# Mutational analysis of a nanobody against a Peribacillus NERD domain-containing protein

Target sequence: MKWGSSTLREKSFVDQSFFLDERLRFFLQRFPDTFLVLYKPIFLLKNAPVEVDVILLTPVDAWCITFLEAEEDSAFIGSSDRFWVRRHHKYPDKKVLNPLLAVNRMGNIVSQLFELYEVNLPIKKVVLSRNGYVDYPETPYDIDILDKRTYPEWFERMRTISSPLKAQQLKGAQALLEYCQTTSSIRPEWDTDNNQAEGKGHAAP

Starting nanobody: QVQLVESGGALVQPGGSLRLSCAASGFTFGFYILRWYRQAPGKEREWVAGMSFGGTSTSYEDSVKGRFTISRDDARNTVYLQMNSLKPEDTAVYYCNVAAPKDYWGQGTQVTVSS

The predicted pose of the binder on its target:
């Protein structure tokens, strides 16, 4: 998705950031091969594009993951407010949008598509800060807030899920991809004729 | 009820050393960001040194790198600034800052570097 927007031929000044998308490589290299990853998917719901961070489909559940990352060792002061404060021992404070808003929106999209396609996978929500800290004493009931101190244990639990690909997992992936903008397969009649879309008015591989 | 009290400021000759202390009461440092600032007469307060949440990283303003060291003693609930090779331009009131979730400031301690 983000990778599809880069031009590899030209080696632009952002070319190194394309090869250095460490977040994408983390998901591709570190989780079991039976996990399916939607990285920065763009959903076309009612023709209003919505980009979310990561959806990770395991054989047993679906994980909606929103990143909260800034300079190394940033501290995020969490609350129910619309904005959180990022503090740092060197850099000035800045406001960041409350990541609970984004992860809840992503969870609602996944839930609606799973209901529509009768997918029976539990949905989990995570705010993930791999290189910083989150100070939020009133932990939300239905959201895991993981930071530099706690995400390694969560990651090891994820890696211990040992199962072949499951039918519900594949059904979940198909349900999500039905509404994603980027497809791996482009056919001329789909590319040139949007008004013939019986379910093809949205990207479907 | 939270209080920060700096001490250790003094008059010292160029090339000398001082150790500033900042004792905290009313909370435990733990997972707070620790910083030192200074303010010279007629100037705005400037950042000097910082220690990250959890104490894993330190950073320094360029003019003090290699001369100043921030440290902490959690058992005494105190942060320190060791200042070596002092110069006249280091003359300022030095302030301790503890950040997260709010900013707390000490009263300041005067450092004067003069022959």
């Amino acid at each position: 998705m983000k990778w599809g927007s880069s031009t590899l031929r030209e080696k632009s000044f952002v070319d190194q950031s394309f090869f250095l998308d460490e977040r994408l490589r983390f998901f591709l290299q570190r989780f079991p091969d039976t996990f399916l990853v939607l990285y920065k998917p763009i959903f076309l719901l009612k023709n209003a594009p919505v980009e979310v961070d990561v959806i990770l489909l395991t054989p047993v559940d679906a994980w909606c993951i929103t990143f909260l990352e800034a300079e190394e060792d940033s501290a995020f002061i969490g609350s129910s407010d619309r904005f959180w404060v990022r503090r740092h021992h060197k850099y000035p404070d800045k406001k960041v949008l409350n990541p609970l808003l984004a992860v809840n929106r992503m969870g609602n999209i996944v839930s609606q598509l799973f209901e529509l396609y009768e997918v029976n996978l539990p949905i989990k929500k995570v705010v993930l800060s791999r290189n910083g800290y989150v100070d939020y004493p009133e932990t939300p009931y239905d959201i895991d807030i993981l930071d530099k101190r706690t995400y390694p244990e969560w990651f090891e639990r994820m890696r211990t899920i040992s199962s072949p690909l499951k039918a519900q997992q594949l059904k979940g992936a198909q349900a999500l991809l039905e509404y994603c903008q980027t497809t791996s397969s482009i056919r001329p009649e789909w590319d040139t004729d949007n008004n013939q879309a019986e379910g093809k008015g949205h990207a479907a591989p | 009820q939270v209080q920060l009290v700096e001490s250790g400021g003094a008059l010292v000759q160029p090339g000398g050393s001082l150790r500033l202390s900042c004792a905290a009461s009313g909370f435990t440092f733990g997972f707070y960001i620790l910083r030192w600032y200074r303010q010279a007469p007629g100037k705005e307060r400037e950042w000097v040194a910082g220690m990250s949440f959890g104490g894993t990283s330190t950073s320094y303003e360029d003019s003090v790198k290699g001369r100043f060291t921030i440290s902490r003693d959690d058992a005494r609930n105190t942060v320190y600034l060791q200042m070596n090779s002092l110069k006249p331009e280091d003359t300022a009131v030095y302030y301790c800052n503890v950040a997260a979730p709010k900013d707390y400031w000490g009263q300041g301690t005067q450092v004067t570097v003069s022959s």

The site on this NERD domain-containing protein combines strand residues, including A75, I77, R87 and Y133, with loop residues, including D73, H88, H89, K90 and D93. The nanobody, numbered sequentially, meets it through all three CDRs and framework residue W47. All structures and binding effects described here are computed, not measured. Each candidate is compared with the template, the best design up to that point.

## 1. F53W + A99L

In the nanobody, CDR2 residue F53 rests against target A75 and Y133, while CDR3 residue A99 grazes target R87. The variant's predicted affinity falls sharply, and the template stands. No reliable pose emerges. Both side chains grow, so crowding is plausible, but neither can be singled out.

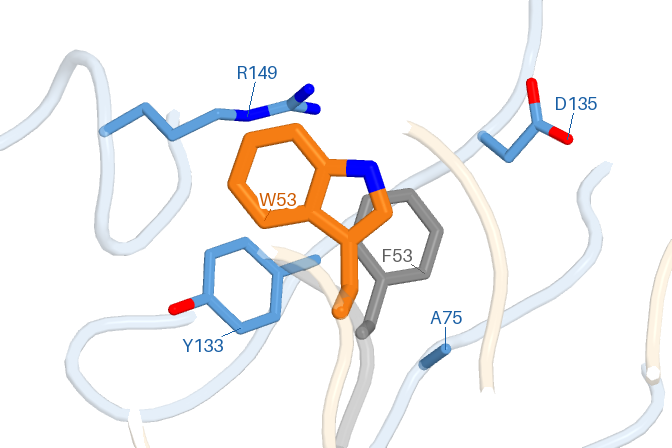
F53W near target A75, Y133, D135 and R149, with the old side chain gray, the new one orange and target residues blue. Only one of the repeated predictions is pictured each time, with dashes for its possible hydrogen bonds; the text follows the consensus of the predictions, so the two can differ.

## 2. F31Y + D103Y

F31 in CDR1 brushes target R149, and D103 in CDR3 forms a salt bridge with target R87. Modelling indicates severely impaired binding, and the pair is discarded. The complex cannot be placed with confidence, leaving it unclear whether the added hydroxyl or the replacement of an acid by a ring matters more.

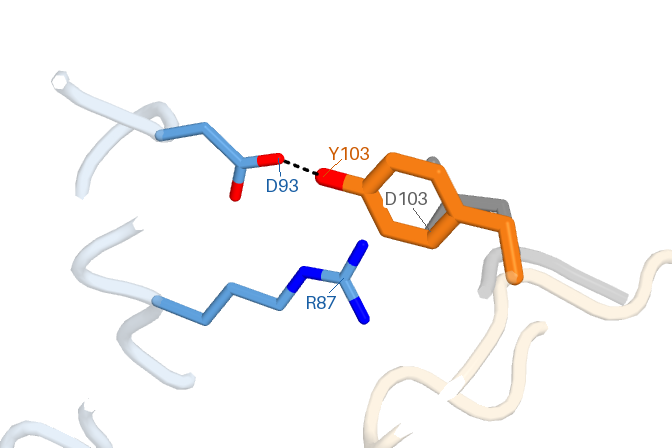
D103Y beside target R87 and D93.

## 3. S57R + P101G

S57 in CDR2 hydrogen-bonds to target D73. P101 in CDR3 lies against target I77 and bonds to R87 through its backbone. Should both mutations be made, recognition is expected to deteriorate greatly, so neither is kept. No dependable pose results. Arginine may be too long for this spot, or glycine may loosen CDR3.

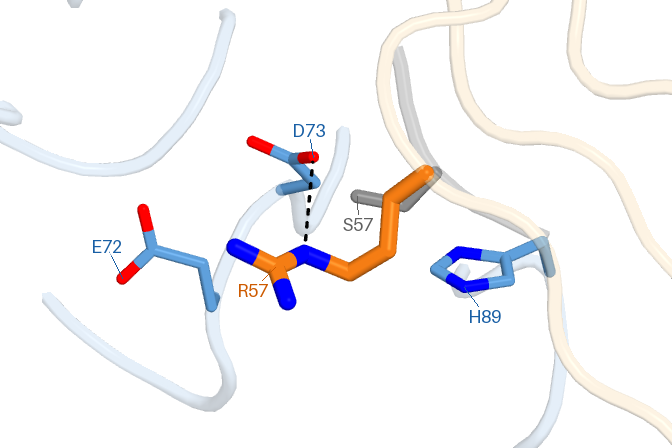
S57R with target E72, D73 and H89.

## 4. S52Y + S59Q

Both CDR2 serines touch target H89: S52 also contacts D73, while S59 supplies a hydrogen bond and leans on K90. Placed in the template, the pair appears highly unfavorable to predicted binding and is dropped. The binding mode is uncertain, although larger residues could prevent close approach to this target loop.

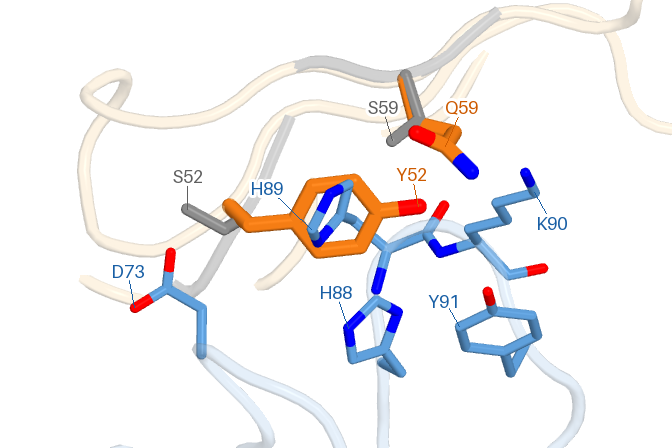
S52Y + S59Q, overlaid on the template's pose, with target D73, H88, H89, K90 and Y91.

## 5. M51S + S59W

M51 in CDR2 only skims target H89, to which S59 hydrogen-bonds while contacting K90. Computed affinity decreases steeply, leaving the template unchanged. There is no trustworthy pose. Tryptophan may not fit beside H89, or removing methionine may weaken the support beneath CDR2.

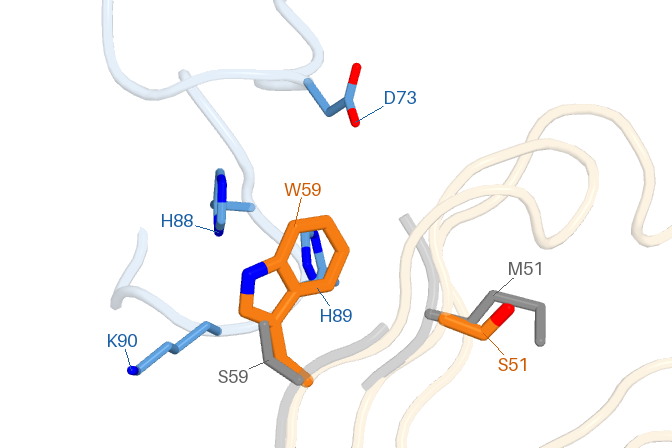
M51S + S59W, overlaid on the template's pose, with target D73, H88, H89 and K90.

## 6. F53L + P101R

F53 contacts target A75 and Y133, while P101 contacts I77 and makes a backbone bond to R87. The model indicates improved binding, and this candidate becomes the template.

L53 retains the Y133 contact. R101 still lies against I77, but now hydrogen-bonds to the backbone of target G78 and D135 and forms a salt bridge with D135. Nanobody A100 takes over the backbone bond to R87. Arginine's long stem and charged tip plausibly suit this hydrophobic and acidic patch, although its effect is not separated from leucine's.

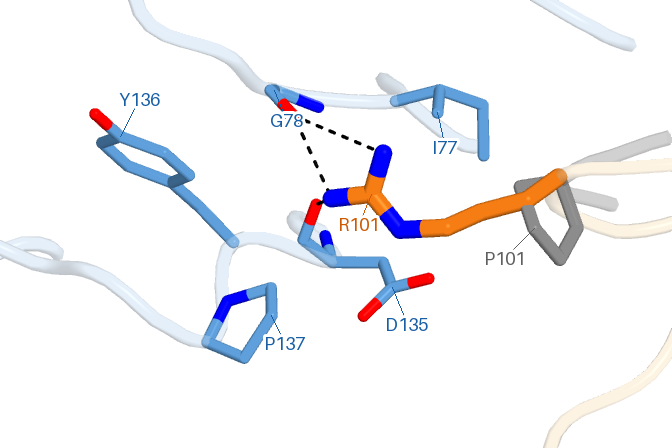
P101R among target I77, G78, D135, Y136 and P137.

## 7. A99K + A100K

In CDR3, A99 lightly touches target R87, and the A100 backbone hydrogen-bonds to it. With both lysines in place, recognition is predicted to worsen greatly, and the template is retained. No convincing pose is found. Long, positive side chains near R87 could bring both crowding and repulsion.

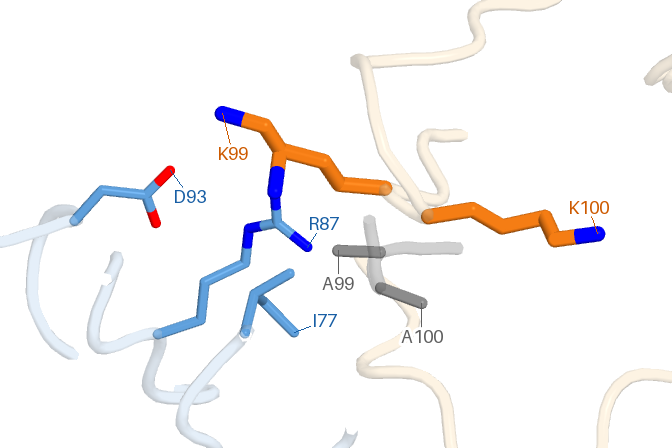
A99K + A100K near target I77, R87 and D93.

## 8. F31Y + I33W

In CDR1, F31 grazes target R149, while I33 nestles against R87, H88 and H89. The pair seems strongly unfavorable to modelled binding and is set aside. The complex has no reliable arrangement. Tryptophan may overfill the space at position 33, but F31Y, shared with candidate 2, could also be responsible.

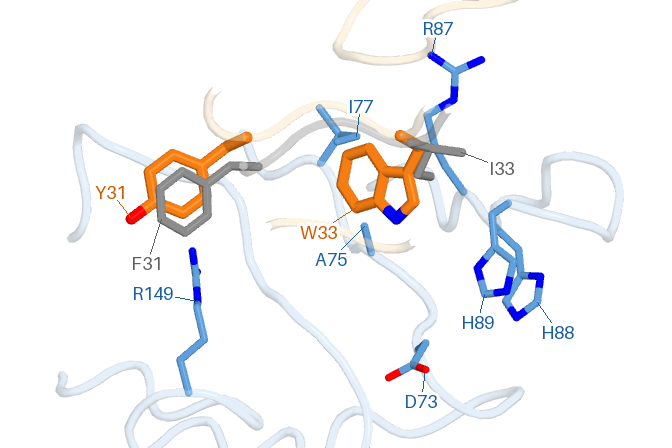
F31Y + I33W with target D73, A75, I77, R87, H88, H89 and R149.

## 9. S52P + R101I

S52 contacts target D73 and H89, while R101 engages I77, G78 and D135. The variant's predicted affinity decreases, so it is not adopted. P52 keeps the serine's contacts, but nanobody S57 loses its bond to D73. I101 only brushes target I77, R87 and D135. Isoleucine cannot reproduce arginine's salt bridge or side-chain hydrogen bonds, which probably contributes.

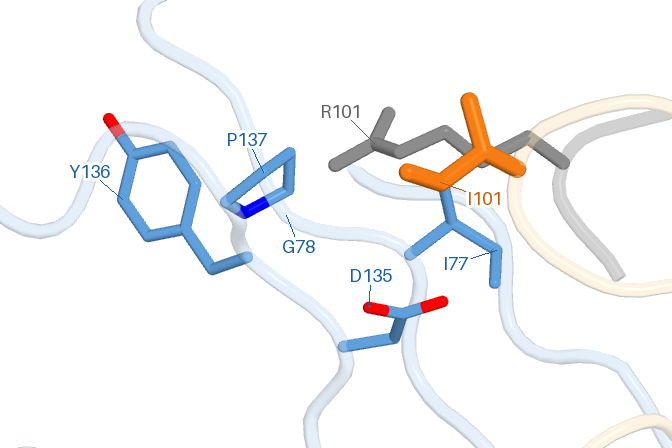
R101I with target I77, G78, D135, Y136 and P137.

## 10. S52Y + L53V

S52 sits against target D73 and H89, and L53 against Y133. Modelling points to greatly impaired binding, and the template stays. Y52 contacts Y133 instead of D73 and H89, while V53 has no persistent contact. The ring may be too large for the serine's place, and valine too short to replace leucine.

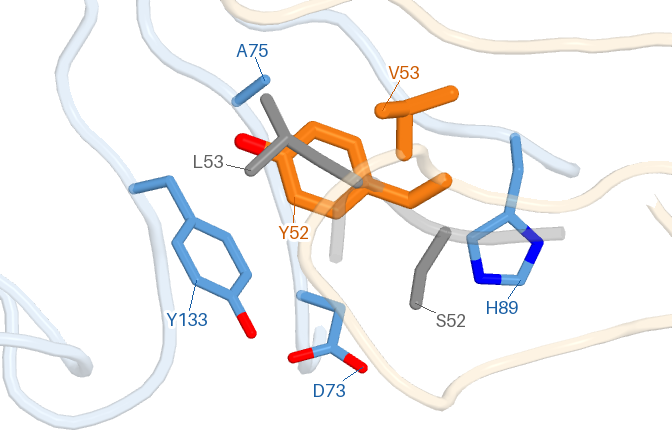
S52Y + L53V near target D73, A75, H89 and Y133.

## 11. S52R + A100F

S52 touches target D73 and H89, and the A100 backbone bonds to R87. Should these mutations be combined, recognition is expected to decline steeply, so both are rejected. No credible pose is obtained. Arginine could in principle pair with D73, but either bulky replacement may lack room.

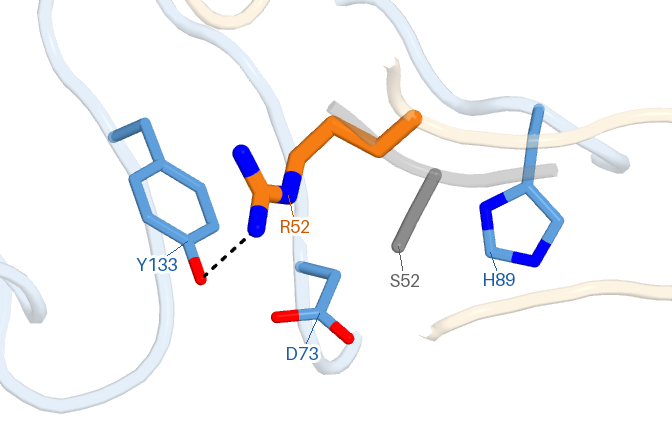
S52R beside target D73, H89 and Y133.

## 12. S52N + R101P

S52 adjoins target D73 and H89, while R101 contacts I77 and bonds to G78 and D135. This pair appears very unfavorable to predicted binding and is not kept. N52 gains a hydrogen bond to D73, but nanobody S57 loses its own. P101 takes the R87 backbone bond back from A100. The exchanged bonds seem to add little, while arginine's interactions disappear.

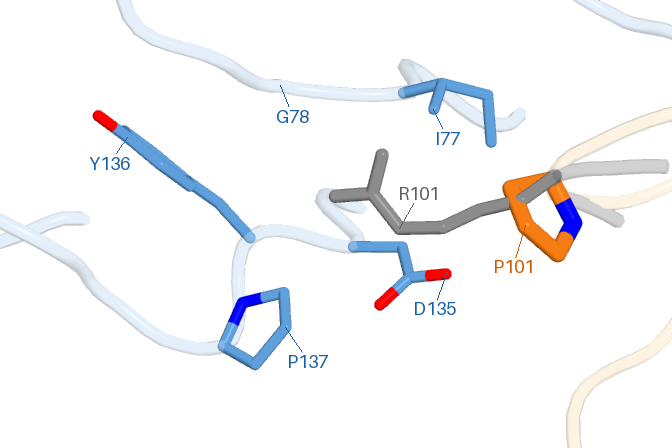
R101P with target I77, G78, D135, Y136 and P137.

## 13. S57T + K102L

S57 hydrogen-bonds to target D73, and K102 in CDR3 grazes R87. Computed affinity increases, and both mutations enter the template.

T57 preserves the bond and adds contact with target H89, which nanobody R35 now also lies against. L102 still only skims R87, and nanobody D103 loses its salt bridge to that residue. Threonine's methyl group may improve packing while its hydroxyl serves D73, and removing lysine may ease repulsion from R87. Their contributions cannot be separated.

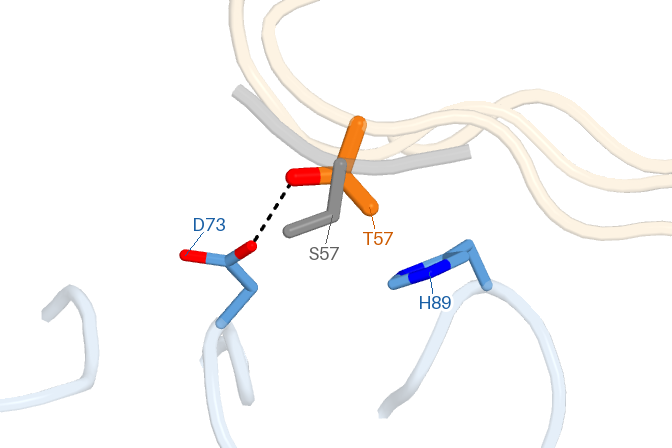
S57T beside target D73 and H89.

## 14. I33S + R101E

I33 contacts target A75, R87, H88 and H89, while R101 contacts I77, bonds to G78 and pairs with D135. The model indicates drastically impaired binding, and the template is unchanged. No pose is dependable. Serine would remove hydrophobic packing, and glutamate would bring a negative charge toward D135, so either could be costly.

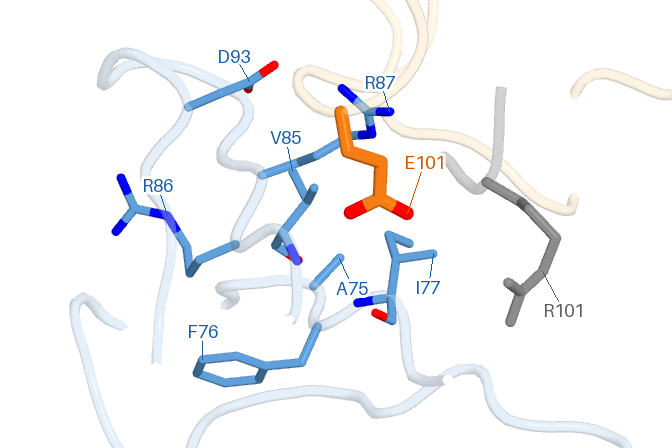
R101E, overlaid on the template's pose, with target A75, F76, I77, V85, R86, R87 and D93.

## 15. G54E + A100G

G54 in CDR2 makes no lasting target contact, while the A100 backbone bonds to target R87. With both mutations made, recognition is predicted to improve, and the candidate becomes the template.

E54 only brushes target R149, G100 keeps the backbone bond, and nanobody F31 now settles against R149. Glutamate may offer a favorable charge, and glycine may let CDR3 sit closer, but the contacts do not clearly explain the gain.

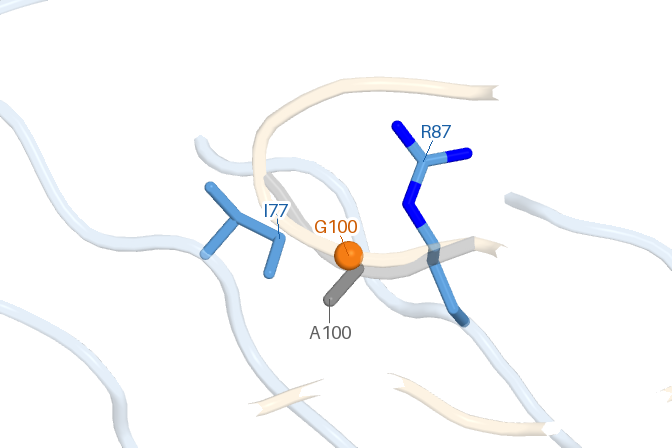
A100G near target I77 and R87.

## 16. S52D + A99L

S52 contacts target D73 and H89, and A99 now rests against R87. In the template, the pair seems unfavorable to predicted binding and is not retained.

D52 and L99 keep those contacts, but D52 brings a like charge close to D73. Nanobody I33 gains contact with target H89, and E54 with Y133, while F31 loses A75, I77 and Y133. Repulsion or added bulk may shift the nanobody at the expense of F31's packing.

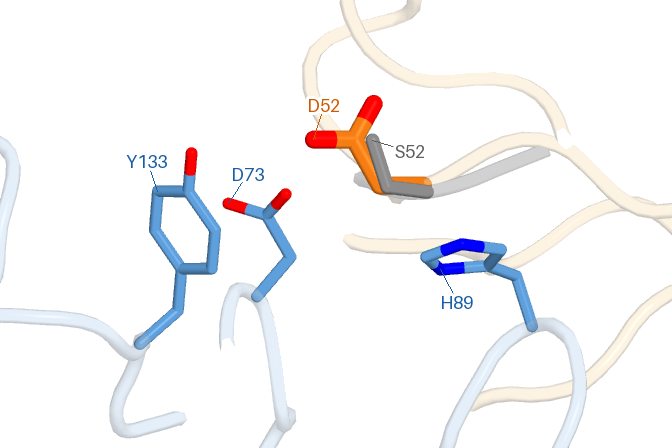
S52D beside target D73, H89 and Y133.

## The resulting design

Candidate 15 is the best overall, carrying F53L + G54E + S57T + A100G + P101R + K102L. Its interface is modelled with confidence, and its predicted binding is far better than that of the starting nanobody.

Final sequence: QVQLVESGGALVQPGGSLRLSCAASGFTFGFYILRWYRQAPGKEREWVAGMSLEGTTTSYEDSVKGRFTISRDDARNTVYLQMNSLKPEDTAVYYCNVAGRLDYWGQGTQVTVSS

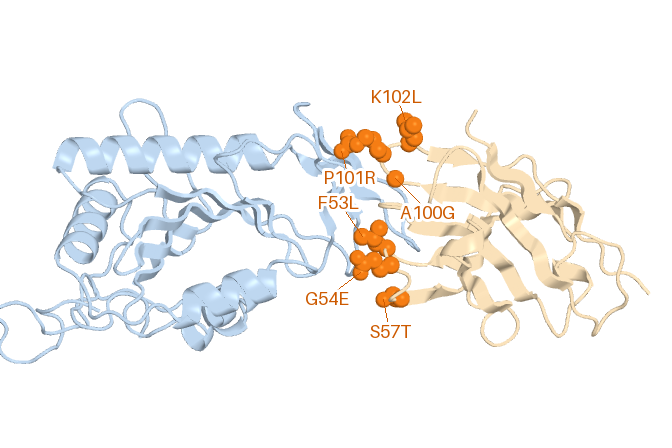
The final complex, with the target pale blue, the nanobody pale orange and side chains that differ from the start as orange spheres.

## What the predictions favor at this site

The predictions favor hydrophobic side chains over the target's strands: nanobody F31 across A75, I77, Y133, V134, D135 and R149, L53 on Y133, and I33 against R87 and H88. Arginine is preferred at nanobody position 101, where it can lie along target I77 and bond to G78 and D135.

Around target D73, H89 and K90, compact hydroxyl-bearing residues are favored, namely S52, T57 and S59. Nanobody R35 and W47, never varied, bond to the target backbone at H88 and H89 respectively, and R35 also pairs with D93. Beside target R87, small residues suit nanobody positions 99 and 100, the latter bonding through its backbone. The salt bridge from nanobody D103 appears dispensable.

The changes to avoid are bulk at nanobody positions 33, 52, 57, 59, 99 and 100, added positive charge beside target R87, acids facing D73 or D135, and replacement of S52 or R101. Because every candidate pairs its mutations, these preferences remain inferences about individual positions.